# Nanobody designs against the molybdopterin synthase catalytic subunit from Opitutae

Target sequence: MFLLTEQPIQPPLLKQSLLHHDCGGFASFEGWVRDWNEGRRVQSLLYESFEELALKEGEKVIEEARKRFPIRDVKAVHRTGHLELGEITIWIGVASRHREEAFMACRYAIDAIKARLPIWKKEFYLNGETAWVGCSHCSKLKQKNEATCTQ

Starting nanobody, numbered sequentially along the chain: QVQLVESGGGVVQAGGSLRLSCAASGSGAILLAVAWYRQAPGNVRRLVAAIIFEIGITNYEDSVRGRFTISRDNAENTVSLQMNSLKPEDTAIYYCNVRYGTQTRPGMQESWGQGTQVTVSS

Predicted starting complex, target first:
């Protein structure tokens, strides 16, 4: 399941919804709003999406994770709208029988979401300036053996 | 505000091809995505194809996948929709849609083209 929400992400409720008695493994990822990016002090963020496409492509990523890895369940939620420092931008959780497939599927899901989904970020800086920052750099960086988007 | 100029529609026989173009202009705008929508008589407007700028990822509705190609001119703010193997059910008004951001507005903005008629005769 992939969702977009303007509401604060609540990891304990999401994790509880992924509990299965036949699973001994669980892996999750959280993206956070940081106060620093590329030499600037960040005050807050705005996330926007091409919602129809983001939901369609996000569902494909979830389905791919289920097909590629022997996992029991996977959920991903991306926050949209205005976010303050320390808030969760994205949460991914994977339940599986054993830990290895949980880690692999969680990694696959976050990498694919950042590379493929039309979700854009506008940063608001302490000096009153703003900038639109897409996740396209994360995609290109990964393709050239660059492991992460800047935060 | 981003302004759009659409071109390339018309009448074609089934199996034929058409190329639609959408040229965007506007100072201070950061183009995020361009999409083509279509609306047949009596139906809602539906997404046909989209291109996400900076990463170049494209998306297509299932009925046009493999027949239509959306592309960006690298030197210009122009997006084209190449439509091959056209069928009568492709008959519709086609709309260009641009999603963009600015430095001064908090949220993402949209602009729509005027619409271009495509008619595929059997």
């Amino acid at each position: 399941m992939f969702l977009l929400t303007e509401q604060p992400i609540q990891p304990p409720l999401l994790k509880q919804s992924l509990l299965h008695h036949d699973c001994g493994g669980f892996a999750s990822f959280e993206g956070w709003v940081r106060d620093w990016n590329e030499g600037r002090r960040v005050q807050s963020l705005l996330y926007e999406s091409f919602e129809e496409l983001a939901l369609k492509e996000g569902e494909k990523v979830i389905e791919e994770a289920r097909k590629r890895f022997p996992i029991r369940d996977v959920k991903a939620v991306h926050r949209t709208g205005h976010l303050e420092l320390g808030e969760i931008t994205i949460w991914i959780g994977v339940a599986s029988r054993h830990r290895e497939e949980a880690f692999m599927a969680c990694r696959y899901a976050i990498d694919a979401i950042k590379a493929r989904l039309p979700i854009w970020k506008k940063e608001f800086y302490l000096n009153g300036e703003t900038a639109w920052v897409g996740c396209s750099h994360c995609s290109k960086l990964k393709q050239k053996n660059e492991a992460t988007c800047t935060q | 505000q981003v302004q759009l100029v659409e071109s390339g529609g018309g009448v074609v026989q089934a199996g034929g091809s058409l190329r639609l173009s959408c040229a965007a202009s506007g100072s201070g705008a950061i183009l995020l995505a361009v999409a083509w929508y279509r609306q047949a008589p009596g139906n809602v407007r539906r997404l046909v194809a989209a291109i996400i700028f900076e990463i170049g990822i494209t998306n297509y509705e299932d009925s046009v996948r493999g027949r239509f190609t959306i592309s960006r001119d690298n030197a210009e703010n122009t997006v084209s929709l190449q439509m091959n193997s056209l069928k009568p059910e492709d008959t519709a008004i086609y709309y260009c849609n641009v999603r963009y951001g600015t430095q001064t507005r908090p949220g993402m903005q949209e602009s729509w083209g005027q619409g271009t008629q495509v008619t595929v005769s059997s």

All structures and binding outcomes here come from computed models of the complex, not from experiments.

1. G101→V and P106→I, both in CDR3, give stronger predicted binding than the starting nanobody. The glycine only grazes target W132, whereas valine rests against its ring. The proline has marginal contacts, while I106 forms a backbone hydrogen bond to target K122, perhaps because it has the amide hydrogen that proline lacks. The nanobody repositions, gaining a hydrogen bond from its Y37 to target E52 and losing the one from its T102 to target K122. Neither edit can be credited alone, and both enter the working design.

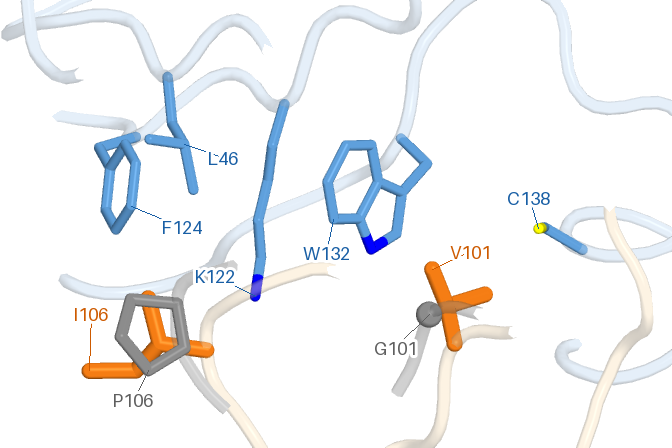
P106→I and G101→V near target K122 and W132, with the old binder laid onto the new pose; old side chains are gray, new ones orange and target residues blue. Only one of the repeated predictions is pictured each time, with dashes for its possible hydrogen bonds; some don't hold up in repeat predictions, and the text doesn't count them.

2. N59→R in CDR2 and G107→L in CDR3 make a far poorer predicted binder. Beforehand, N59 lies against target L53, and G107 skims target L46, E48 and W132. The variant has no reliably modelled binding position, so its contacts cannot explain the result. Both edits add bulk, and arginine brings positive charge toward target K56, K60 and R116, but crowding and repulsion are only guesses. Neither edit is kept.

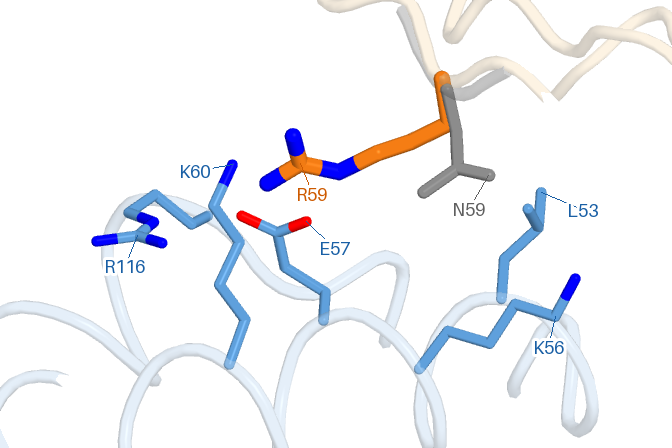
N59→R near target L53, K56, E57, K60 and R116, with the variant laid onto the earlier design's pose.

3. With I57→D in CDR2 and N97→S in CDR3, the design underperforms in silico. I57 sits against target R116, but aspartate hardly reaches it and forms no salt bridge despite the opposite charge. Position 97 loses its faint contact with target F50, and the binder moves, breaking the hydrogen bond between its Y37 and target E52. R116 may be better served by a nonpolar neighbour along its carbon chain, though either edit could be responsible. Both are dropped.

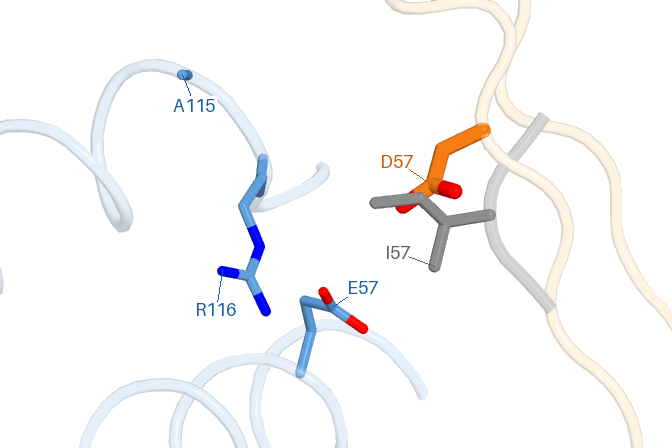
I57→D with target E57, A115 and R116.

4. I55→K in CDR2 is predicted to stabilize the complex. Isoleucine contacts target R116; lysine instead lies along target A115 and hydrogen-bonds to the backbone of target K114 and L117. Exposed carbonyls at the end of a helix plausibly suit a polar residue better than a bulky hydrophobic one. The binder also resettles, with its A29 and L31 making backbone hydrogen bonds to target L141 and S139, so the gain need not be local. K55 joins the working design.

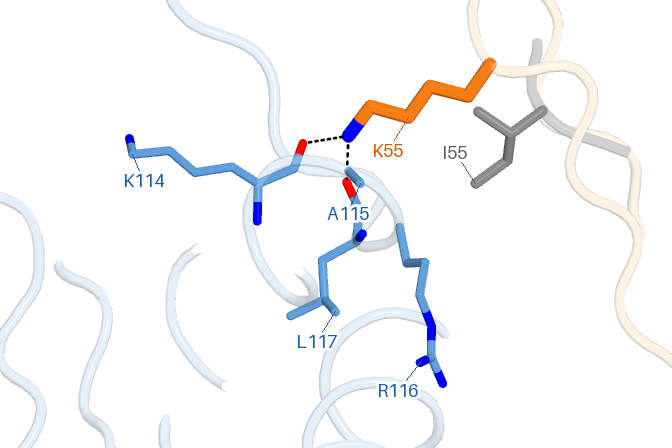
I55→K with target K114, A115, R116 and L117.

5. L32→F in CDR1 leaves predicted binding about the same. Leucine contacts target W120, and the larger ring keeps that contact while reaching target W132, C135 and C138. Binder E54 and R72 also gain hydrogen bonds to the backbone of target H137. The pocket evidently has room for an aromatic ring, but the contacts do not explain why filling it brings no benefit. L32 stays.

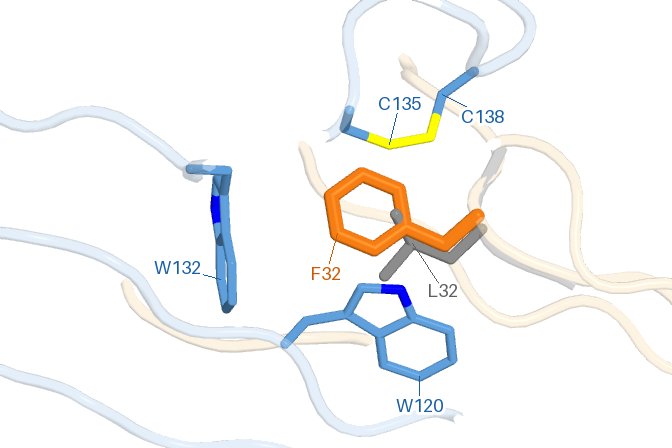
L32→F with target W120, W132, C135 and C138.

6. The design with R99→H and M108→V, both in CDR3, ranks better. Arginine contacts target F50, while histidine touches both F50 and W120. Valine retains methionine's backbone hydrogen bond to target E48 and its contacts with E48 and W120, and adds W132. Compact side chains may fit this aromatic surface better than long, flexible ones, though the edits are not tested apart. As the binder adjusts, its I30 settles against target H137, C138 and L141, and its V2 and A29 let go of L141. Both edits are carried forward.

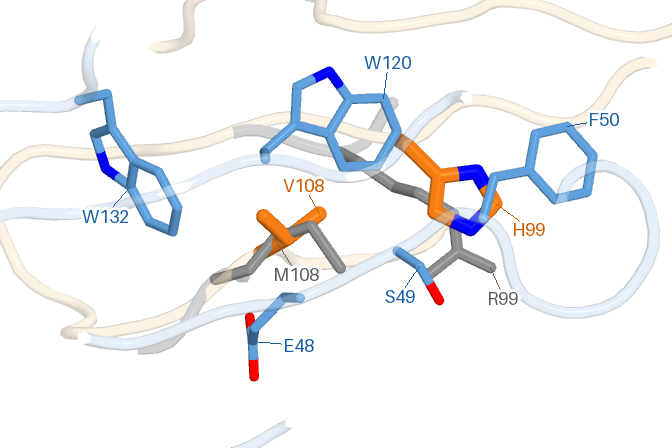
M108→V and R99→H with target E48, S49, F50, W120 and W132.

7. I30→S in CDR1 and G107→N in CDR3 make no appreciable difference in silico. Serine gives up isoleucine's contact with target L141, but stays beside H137 and C138 and hydrogen-bonds to the H137 backbone. Asparagine turns glycine's glancing contact with target E48 into a hydrogen bond. These polar gains may merely offset the cost of shedding water and losing a nonpolar contact. The working design is unchanged.

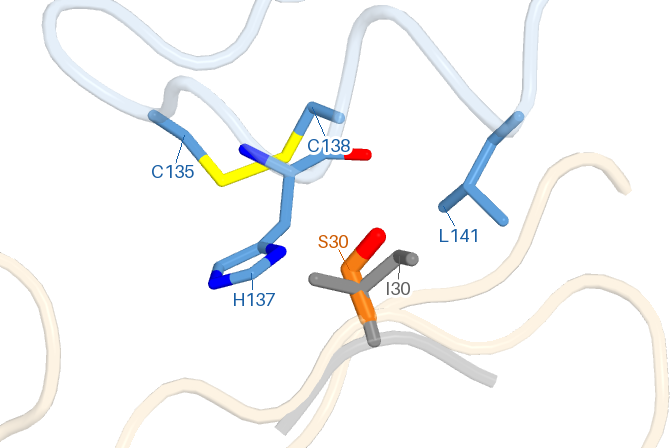
I30→S with target C135, H137, C138 and L141.

8. V101→T in CDR3 is predicted to destabilize the complex. Valine touches both target W132 and L141, while threonine keeps only W132. The binder shifts, its I30 leaves target H137 and L141, and its E54 loses a hydrogen bond to target S136. Because this lone edit swaps a methyl for a hydroxyl with little change in shape, it suggests that the site favors a nonpolar side chain. V101 is retained.

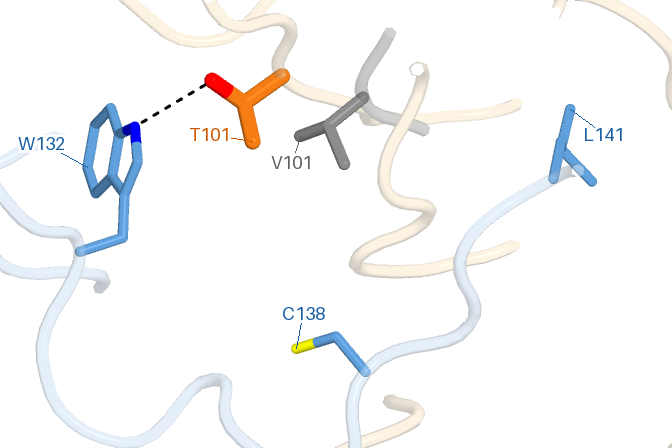
V101→T with target W132, C138 and L141.

9. Predicted binding is weaker with K55→W in CDR2 and V108→L in CDR3. Tryptophan loses lysine's hydrogen bonds to the target backbone at K114 and L117 and only brushes A115. Leucine keeps the backbone bond to target E48 but trades W132 for S49, and binder H99 loses contact with target W120. Either larger side chain may fit poorly, and their effects cannot be separated. Both edits are discarded.

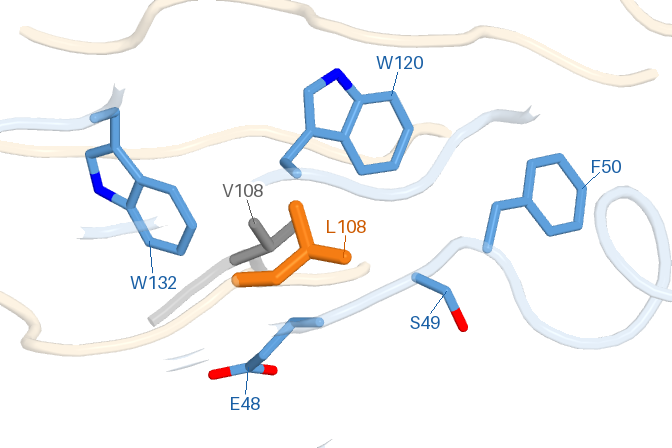
V108→L with target E48, S49, F50, W120 and W132.

10. V108→T in CDR3 ranks level with the working design. Threonine preserves the backbone hydrogen bond to target E48 and the contact with W132, and adds a side-chain hydrogen bond to E48, but loses W120. The binder moves so that its V2, A24 and A29 meet target L141 in place of its I30. Unlike at position 101, the hydroxyl finds a partner, which may be why it is tolerated. V108 remains.

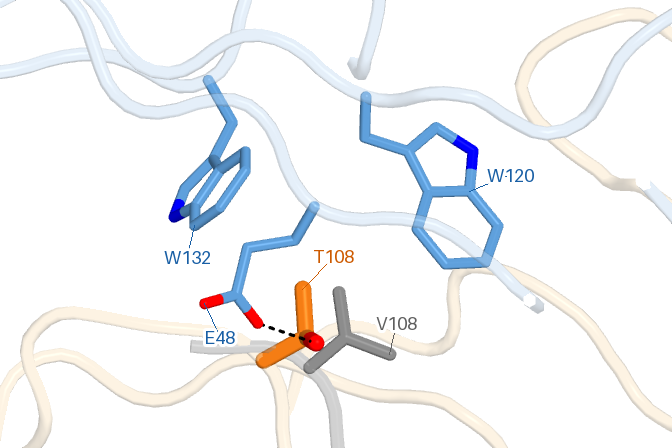
V108→T with target E48, W120 and W132.

11. G28→P in CDR1 has a neutral predicted effect. Glycine only just reaches target L141, and proline makes no consistent contact with the target. This position appears peripheral enough that stiffening the loop neither helps nor hurts. The edit is not adopted.

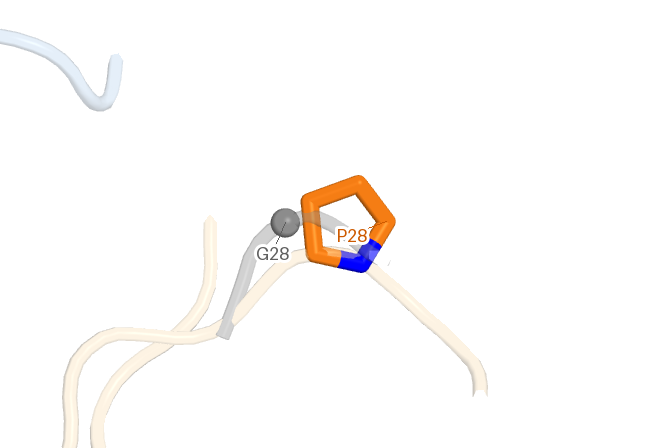
G28→P, with no target residue close enough to be drawn.

12. With I30→V in CDR1 and R105→I in CDR3, predicted binding is essentially unchanged. Valine covers the same target residues as isoleucine: H137, C138 and L141. Arginine has only tenuous contacts with target K122 and Q143, and its replacement has no lasting ones. Little seems to depend on either the extra carbon at 30 or the charge at 105. Neither edit is carried forward.

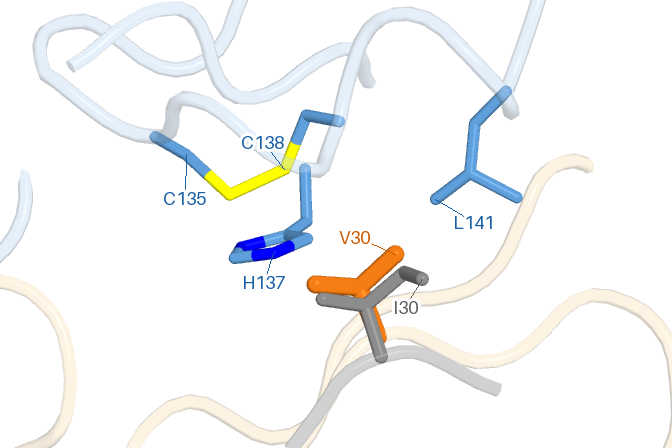
I30→V with target C135, H137, C138 and L141.

13. K55→S in CDR2 performs about as well as the working design in silico. Serine loses the hydrogen bonds to the target backbone at K114 and L117 and scarcely meets A115, while binder A50 gains a contact with target L53. Lysine's bonds therefore look dispensable, and the gain in design 4 may owe more to removing isoleucine. A preference for polar over bulky hydrophobic residues would fit all the variants at this position. K55 stays.

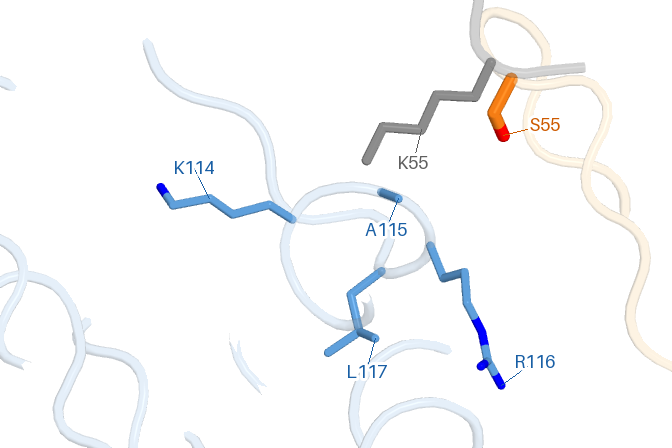
K55→S with target K114, A115, R116 and L117.

14. I30→T in CDR1 yields a comparable predicted binder. Of isoleucine's partners, target H137, C138 and L141, threonine keeps only C138. The binder repositions and its E54 loses the hydrogen bond to target S136, but its V2 and A29 take up contact with target L141. Having alternative ways to engage L141 may make this edge of the interface forgiving. The working design keeps I30.

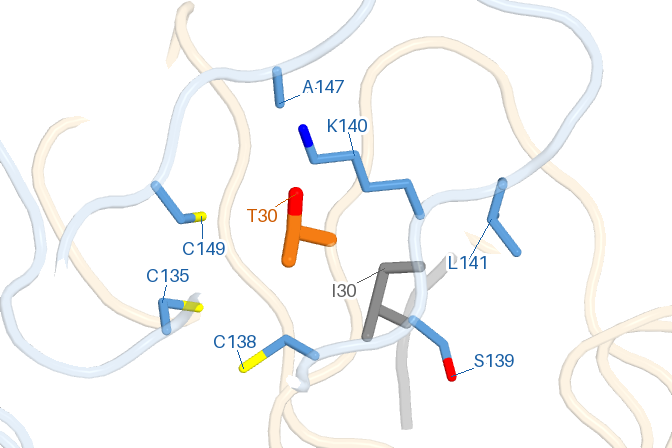
I30→T with target C135, C138, S139, K140, L141, A147 and C149.

15. The design with L32→I in CDR1 and N59→Q in CDR2 ranks far worse. Isoleucine keeps target W120 and adds C135 and C138. Glutamine stays against target L53 but loses asparagine's contact and hydrogen bond with target E57. The binder is displaced, pulling its I30 from target H137 and L141 and its E54 from target C135. Branching next to the backbone at 32 or extra length at 59 could be at fault, but the contacts do not account for so large a drop. Both edits are left out.

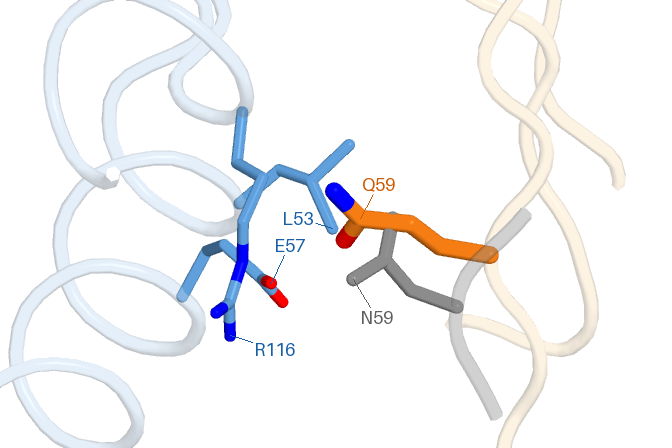
N59→Q with target L53, E57 and R116.

16. I30→P in CDR1 and N59→V in CDR2 leave the predicted ranking much as it is. Proline maintains the contacts with target H137, C138 and L141. Valine touches target L53 and E57, as asparagine does, but cannot hydrogen-bond to E57. Binder K55 and I57 also slip away from target A115 and R116. Unless proline compensates, the E57 bond is not essential, and its loss is unlikely to explain design 15 alone. Neither edit is taken up.

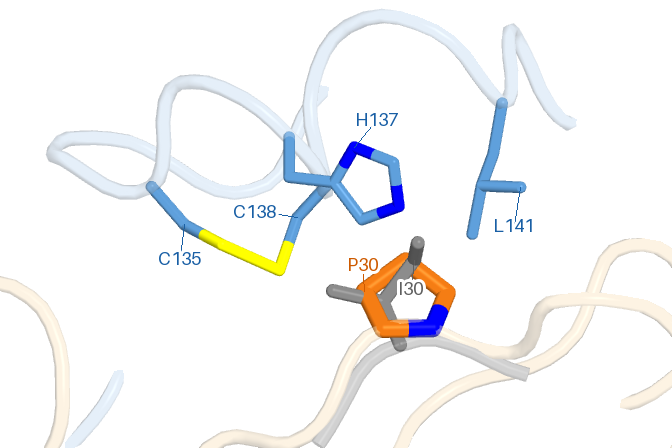
I30→P with target C135, H137, C138 and L141.

17. I57→L and N59→E, both in CDR2, produce no clear change in predicted binding. Leucine lies against target R116 just as isoleucine does. Glutamate keeps the contacts with target L53 and E57 and forms a salt bridge with target K60, but loses the hydrogen bond and places its negative charge beside E57. Attraction and repulsion may cancel. Glutamate is about as long as glutamine, so length alone is also a poor explanation for design 15. The working design stands.

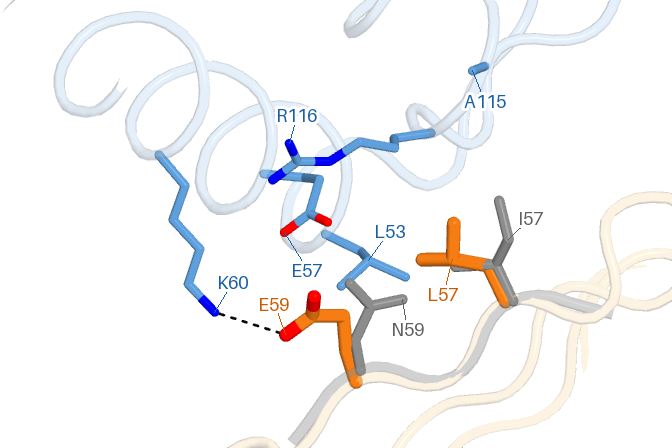
N59→E and I57→L with target L53, E57, K60, A115 and R116.

Design 6 is the best overall, carrying I55→K, R99→H, G101→V, P106→I and M108→V. It is a far better predicted binder than the starting nanobody, and its interface is modelled with confidence.

Final sequence: QVQLVESGGGVVQAGGSLRLSCAASGSGAILLAVAWYRQAPGNVRRLVAAIIFEKGITNYEDSVRGRFTISRDNAENTVSLQMNSLKPEDTAIYYCNVHYVTQTRIGVQESWGQGTQVTVSS

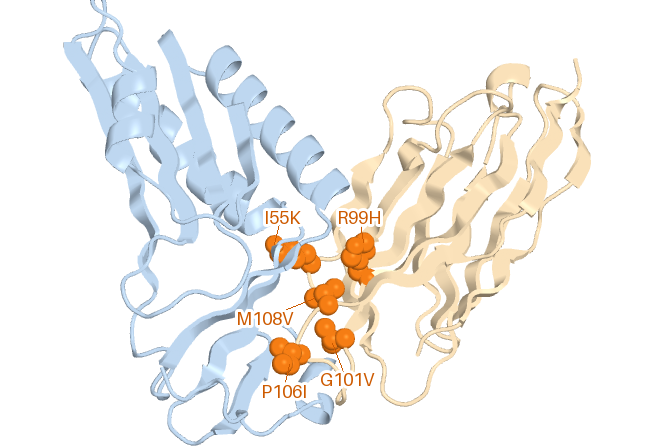
The whole final complex, with the target pale blue, the binder pale orange and side chains that differ from the start as orange spheres.

The predictions favor a binder that covers the target's aromatic F50, W120 and W132 with compact side chains. Binder L32, A33, A35, Y37, H99, V101 and V108 carry this surface, while the CDR3 backbone at 106 and 108 hydrogen-bonds to target K122 and E48. The clearest preference is for nonpolar valine over threonine at 101, against target W132 and L141. At 108, either valine or threonine serves. Around target K114 to L117, the models favor a polar residue at binder 55, such as lysine or serine, and an aliphatic one at 57. Binder 59 accepts asparagine, valine or glutamate in the combinations tried, and 28, 30 and 105 appear permissive.

The predictions argue against threonine at 101 and isoleucine at 55. They also disfavor the pairs N59→R with G107→L, L32→I with N59→Q, I57→D with N97→S, and K55→W with V108→L, although no single edit in those pairs can be blamed. Extra contacts or hydrogen bonds do not reliably strengthen predicted binding, so the models give more reason to preserve the close fit over the target's aromatic residues than to add interactions at its edges.